The binder covers a stretch of a TlpA family protein disulfide reductase from a Flavobacteriales bacterium, where two helices, adjoining loops and some strand residues present a mix of charged and nonpolar side chains. The binder is a 73-residue, three-helix miniprotein, and every mutation is made in it. All structures and binding outcomes here are computed; none comes from experiment.

Target sequence: MLKTKYEKSISQRKIPNQPPPKKKSSGKNSTYAAGDVAPDIIMNNTAGETLRLSDLKGQIVLIDFWASWCGPCRRENPNLVRAYEKYHSKGFEVFSVSLDSNKDKWIKAIEKDGLAWDNHVCDLQGWRNEASRAYGISSIPHAILVGKDGVIIRTHIRGAALETELEKLFD

Starting binder, the initial lead: MTQEEFLEAARRLAREALRAFLRRFPGRRVSREEARRFAREFVGRRASGFPPHKREFMFRFAFHLVYRAAAEQ

In silico complex, binder last:
């Protein structure tokens, strides 16, 4: 079913115990920045299967922190759908981390907003979501663009800025 | 066609795929690949009037719903 917990623990030792005590005293809402290696995210999908962000290496990945109850997130979703439609065949993936605590609301929002990619994860812990904590996410929407090598290209990216960046990368 | 109209068509087709899947595999678990094959065939027969990139989107949306249901059985 899964790689053994031991194998996963070994492959991720540098990431799980390395959330750096970065100097974020200025009220920043993210621990990581462009040029940093994106910490792996290991979390269950809508079917209860474990997904790993690192399995998408080789693709340009947008990590999208959102929730069904987040109005601004829902308003941005059409832009994300258009970007996915246009660039998925060229090597663009979306990895959506939901801060929902109710599975039904999470899944219904995916369906209603047309979020047709496979990579939807949620641990149903709301703001205690392990990935949002590891990334230091204190407000949503928040999206992080990650290069093919797993290195962060941009943080706080969405809308027209996302489209512009994807044009640079794929066009 | 507007994005709203396309999304509604995609949602409708995905729900039809889900209903067909549940009739075909009542109470049975199927593999991810079996669910993918089912969704690909279902969408391929019904979305031929759409451009390739929209057909791919519709396939992926239907697959998401079908596989979630398969995993819950």
């Amino acid at each position: 079913m899964l790689k053994t917990k031991y194998e996963k623990s070994i492959s991720q030792r540098k990431i799980p115990n390395q959330p750096p005590p970065k100097k974020k005293s200025s009220g920043k809402n993210s621990t990581y920045a462009a040029g940093d290696v994106a910490p792996d995210i290991i979390m269950n999908n809508t079917a209860g299967e474990t997904l790993r962000l690192s399995d998408l290496k080789g693709q340009i990945v947008l990590i999208d922190f959102w929730a069904s109850w987040c109005g601004p997130c829902r308003r941005e979703n059409p832009n994300l759908v258009r970007a996915y439609e246009k660039y998925h065949s060229k090597g663009f993936e979306v990895f959506s981390v939901s801060l929902d605590s109710n599975k039904d609301k999470w899944i219904k929002a995916i369906e209603k907003d047309g979020l047709a990619w496979d990579n939807h994860v949620c641990d149903l812990q709301g703001w205690r979501n392990e990935a949002s904590r590891a990334y230091g996410i204190s407000s949503i929407p928040h999206a992080i663009l990650v290069g093919k090598d797993g290195v962060i290209i941009r943080t706080h990216i969405r809308g027209a800025a996302l489209e512009t960046e994807l044009e640079k990368l794929f066009d | 066609m507007t994005q709203e109209e396309f999304l509604e068509a995609a949602r409708r087709l995905a729900r039809e795929a889900l209903r067909a899947f549940l009739r075909r595999f009542p109470g049975r678990r199927v593999s991810r690949e079996e669910a993918r094959r089912f969704a690909r065939e279902f969408v391929g027969r019904r979305a031929s009037g759409f451009p390739p990139h929209k057909r791919e989107f519709m396939f992926r949306f239907a697959f998401h719903l079908v596989y979630r249901a398969a995993a819950e059985q």

The first mutant changes arginine 32 to lysine in helix 2 and phenylalanine 63 to tryptophan in helix 3. Neither old residue has assignable contacts, because the starting design cannot be placed reliably on the target. The pair makes for a better predicted binder, which becomes the current lead. Lys32 forms a salt bridge with target Glu49, and Trp63 hydrogen-bonds to target Asp118, presumably through the ring NH that phenylalanine lacks. This mutant alone cannot apportion the credit.

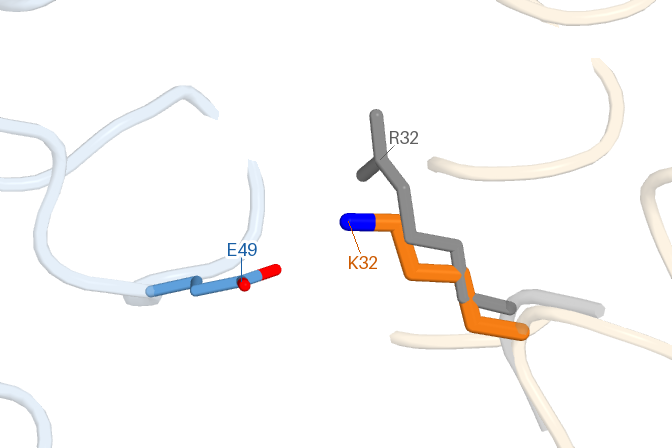
Arginine 32 to lysine near target Glu49, with the old binder laid onto the new pose (old side chain gray, new one orange, target residues blue). Each close-up shows one of several predicted models, with close polar atoms joined by dashes; a bond that most other predictions lack is treated as absent in the text.

Next, glutamate 56 to aspartate shortens a helix 3 residue that only grazes target His88. The modelled interaction benefits, and the mutation is kept. Asp56 is just as peripheral, so its own contacts do not explain the gain. Elsewhere, binder Leu65 settles against target Glu111, while binder Arg68 and Ala71 leave target Thr46 and Ala47, suggesting a small shift in seating.

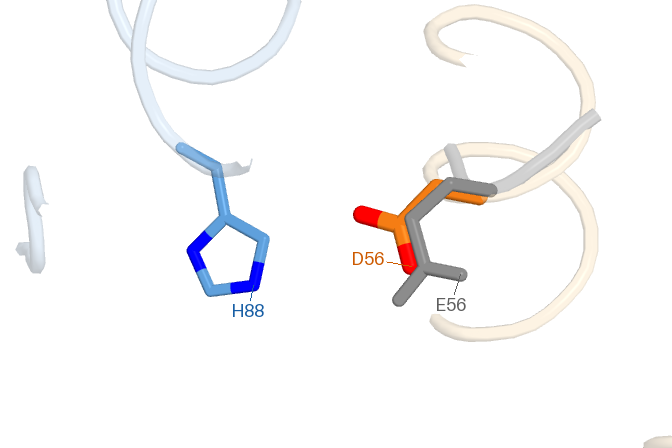
Glutamate 56 to aspartate beside target His88.

Histidine 64 to leucine replaces a helix 3 residue resting on target Ile110. The binder is greatly improved in predicted binding and becomes the current lead. Leu64 meets the same isoleucine, so the likely gain is chemical: an aliphatic side chain suits this nonpolar spot better than an imidazole, whose polar nitrogens are costly to bury.

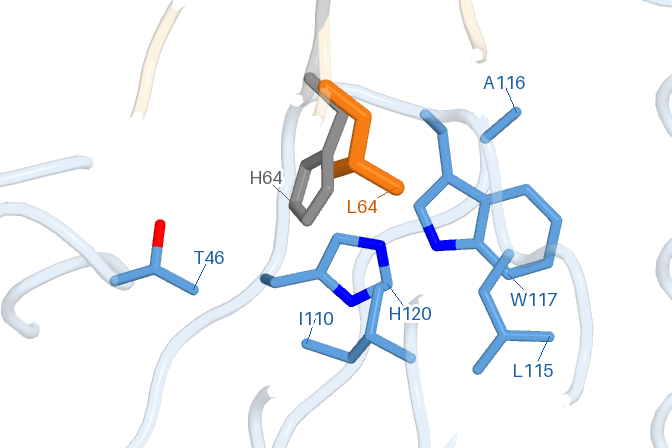
Histidine 64 to leucine among target Ile110, Leu115, Ala116 and Trp117.

Arginine 15 to glutamate reverses a helix 1 charge that pairs with target Glu111. Predicted binding is essentially unchanged, and the current lead stays. Glu15 finds no stable partner, and binder Phe61 also loses touch with Glu111. The salt bridge appears dispensable, perhaps because water competes for both charges.

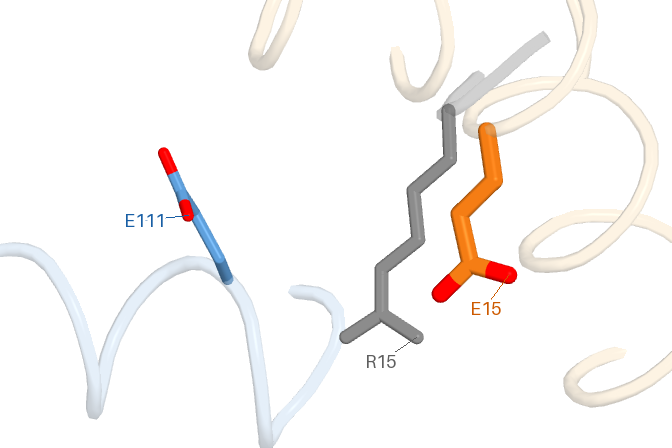
Arginine 15 to glutamate near target Glu111.

Phenylalanine 61 to leucine alters a helix 3 residue lying against target Glu111, Gly114 and Ala116. The predicted interaction suffers, and the mutation is dropped. Leu61 retains only Gly114 and Ala116; binder Phe6 and Phe57 lose target Glu85, while binder Arg11 gains packing on target Lys112. A broad ring probably covers this loop better and helps seat neighboring residues.

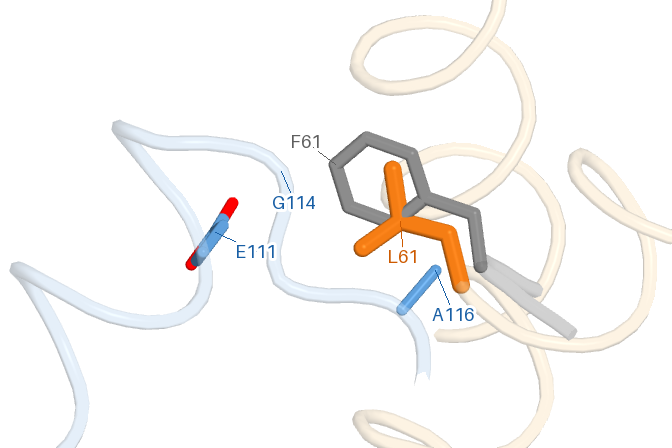
Phenylalanine 61 to leucine by target Glu111, Gly114 and Ala116.

Leucine 64 to isoleucine moves the branch point of the side chain touching target Ile110. Modelled binding is about the same, so leucine remains. Ile64 leans on target Ala116 instead, suggesting that nonpolar character matters more here than exact shape.

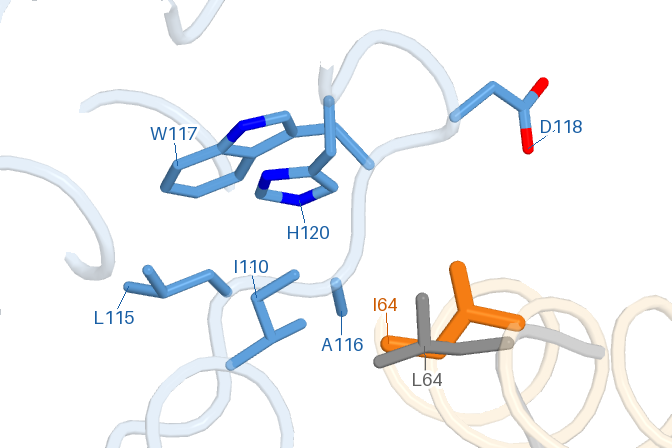
Leucine 64 to isoleucine among target Ile110, Leu115, Ala116 and Trp117.

The next mutant combines leucine 7 to methionine with tyrosine 67 to arginine. Leu7, in helix 1, brushes target Asp113 and Gly114; Tyr67, in helix 3, hydrogen-bonds to target Asn45 and Glu49 and rests on Ala47. The pair makes for a worse predicted binder and is discarded. Met7 reaches target Val81, Arg67 forms salt bridges with target Glu49 and Asp118, and binder Phe61 loses Glu111. New ion pairs may not replace the tyrosine's ring and hydroxyl, though methionine could share the blame.

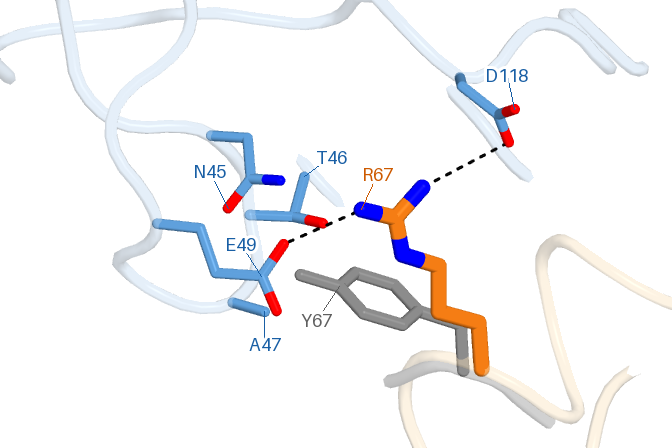
Tyrosine 67 to arginine near target Asn45, Ala47, Glu49 and Asp118.

Lysine 32 to glutamate comes with lysine 54 to histidine, in helix 3. These lysines form salt bridges with target Glu49 and Glu85, respectively. The computed interaction suffers badly, and neither mutation is kept. Glu32 has no lasting contact, His54 makes a hydrogen bond to Glu85, and binder Phe6 loses that residue. Removing two positive charges and adding a negative one near target carboxylates is plausibly costly, but the two effects cannot be separated.

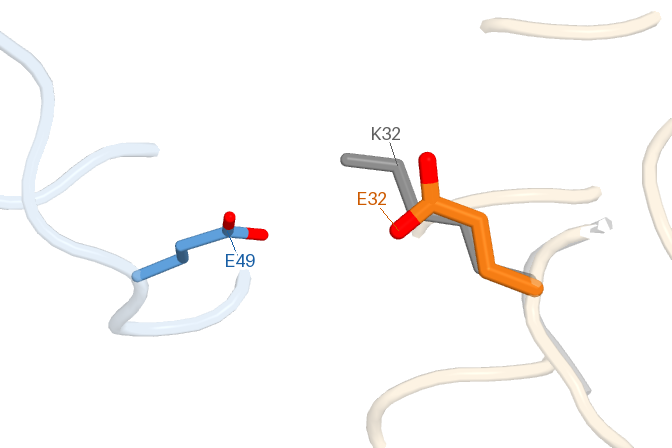
Lysine 32 to glutamate near target Glu49.

Arginine 15 to glutamate returns, now with tryptophan 63 to phenylalanine. In the current lead, Arg15 pairs with target Glu111, and Trp63 only skims target Asp118. The binder is impaired in predicted binding and is set aside. Glu15 again lacks a partner, Phe63 lies against Asp118, and binder Tyr67 loses its hydrogen bond to target Asn45. Because the Arg15 mutation alone is neutral, position 63 is the likelier cause; tryptophan may help position Tyr67, one helical turn away.

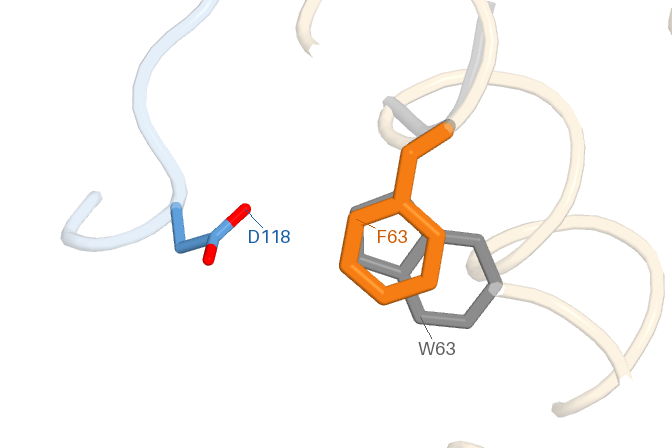
Tryptophan 63 to phenylalanine beside target Asp118.

Glutamine 3 to threonine shortens a helix 1 residue that hydrogen-bonds to the backbone of target Pro78 and both bonds to and lies along target Arg82. The mutation makes for a worse predicted binder and is not retained. Thr3 still touches Arg82 but makes neither hydrogen bond, probably for lack of reach. Added packing between binder Arg11 and target Lys112 does not compensate.

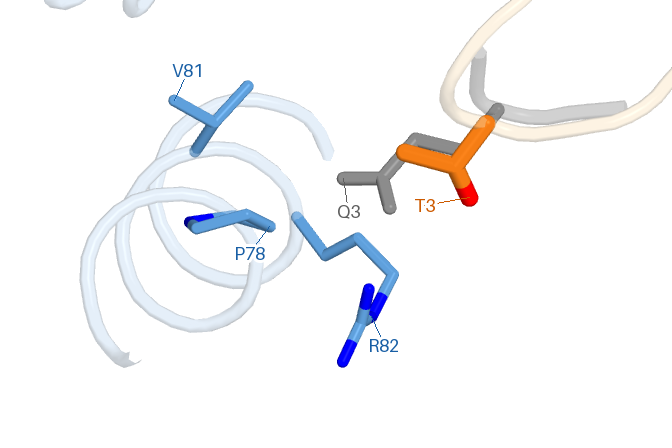
Glutamine 3 to threonine near target Pro78, Val81 and Arg82.

Lysine 32 to arginine restores the starting residue at the position paired with target Glu49. The modelled interaction is largely unaffected, and lysine stays. Arg32 gives up the salt bridge and only grazes target Asp118. That particular ion pair thus seems unnecessary, at least while the positive charge remains, which hints that Trp63 mattered more in the first mutant.

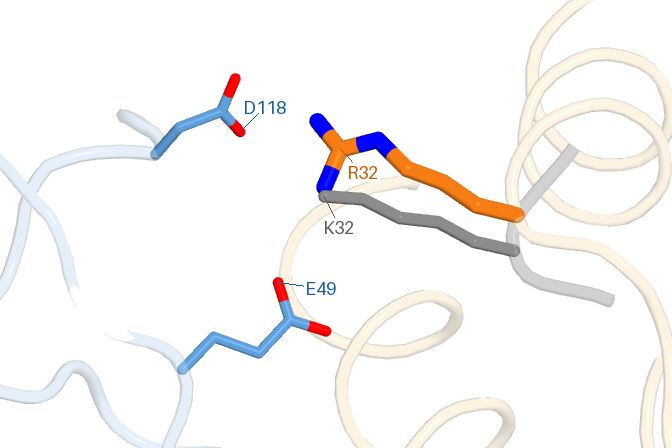
Lysine 32 to arginine near target Glu49 and Asp118.

Histidine 53 to phenylalanine changes a helix 3 residue that sits against target Glu85. Predicted binding is impaired, so histidine remains. Phe53 makes only glancing contact with Glu85. A polar ring is probably a better neighbor for a carboxylate than a purely hydrocarbon one.

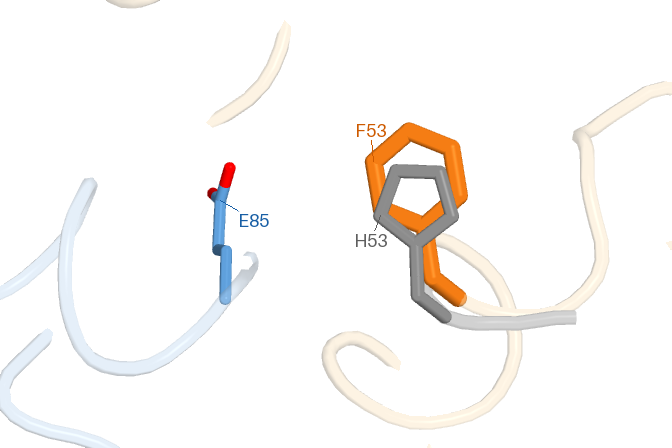
Histidine 53 to phenylalanine beside target Glu85.

Arginine 60 to glutamine neutralizes a helix 3 residue that lies across target Tyr84, His88 and Ala116, hydrogen-bonds to His88 and forms a salt bridge with Asp118. The mutation makes for a binder of about equal predicted strength and is not adopted. Gln60 preserves the packing but neither polar interaction, and binder Leu64 slips off target Ile110. Covering this surface seems to count for more than the charge.

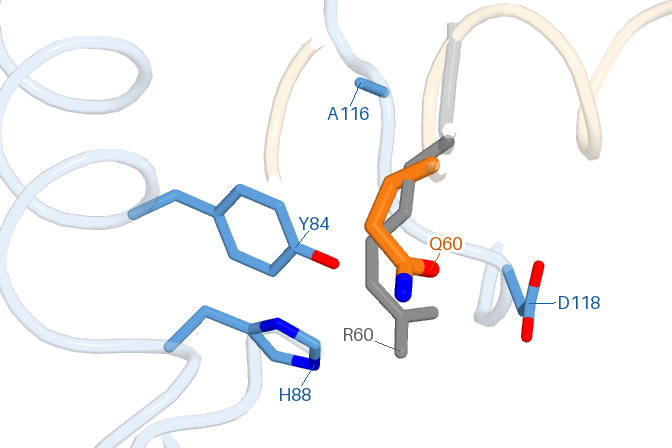
Arginine 60 to glutamine among target Tyr84, His88, Ala116 and Asp118.

Tyrosine 67 to leucine replaces the residue that bonds to target Asn45 and Glu49 and rests on Ala47. The predicted interaction suffers severely, and tyrosine is kept. Leu67 holds only Ala47, although binder Arg68 gains a salt bridge with target Asp104 and binder Ala71 reaches Ala47. Together with the Arg67 mutant, this suggests that the site favors a ring carrying a hydrogen-bonding hydroxyl.

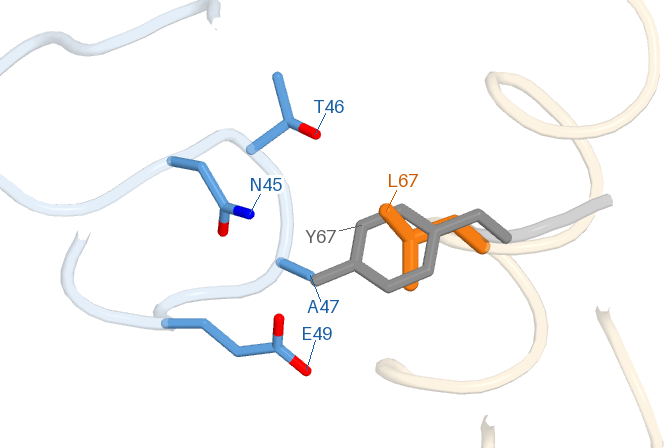
Tyrosine 67 to leucine near target Asn45, Ala47 and Glu49.

Arginine 11 to lysine is paired with arginine 68 to lysine. Arg11, in helix 1, hydrogen-bonds to the backbone of target Lys112, and Arg68, in helix 3, lies against target Ile107. The binder is impaired in predicted binding, and the current lead stands. Both lysines keep those interactions, so the contacts neither explain the loss nor assign it to one mutation.

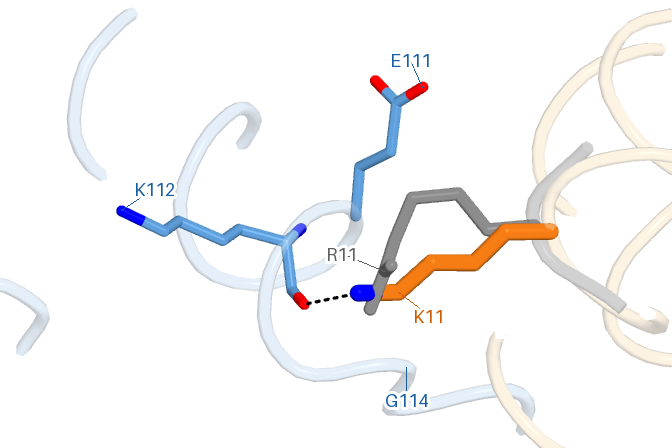
Arginine 11 to lysine near target Glu111, Lys112 and Gly114.

The best design overall is the third mutant, carrying Lys32, Asp56, Trp63 and Leu64. It has a confidently modelled interface and is predicted to bind far better than the starting design.

Final binder: MTQEEFLEAARRLAREALRAFLRRFPGRRVSKEEARRFAREFVGRRASGFPPHKRDFMFRFAWLLVYRAAAEQ

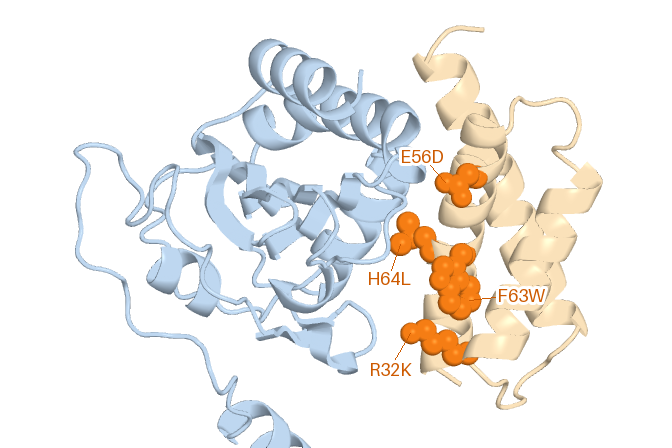
The final complex, with the target pale blue, the binder pale orange and side chains that differ from the start as orange spheres.

The predictions favor an interface carried mainly by binder helix 3: leucine or isoleucine at 64 near target Ile110 and Ala116, phenylalanine at 61 over target Gly114 and Ala116, and tyrosine at 67 bonding to target Asn45 and Glu49. They also favor histidine at 53 beside target Glu85, aspartate at 56 for unclear reasons, probably tryptophan at 63, and glutamine at 3 to reach target Pro78 and Arg82. Binder Phe57 spans target Val81, Tyr84, Glu85 and Ala116 but is untested. The salt bridges from binder positions 15, 32 and 60 each appear expendable, although positive charge at 32 and 54 is best not abandoned together. The models argue against histidine at 64, leucine at 61 or 67, phenylalanine at 53, threonine at 3, and exchanging both arginines 11 and 68 for lysine.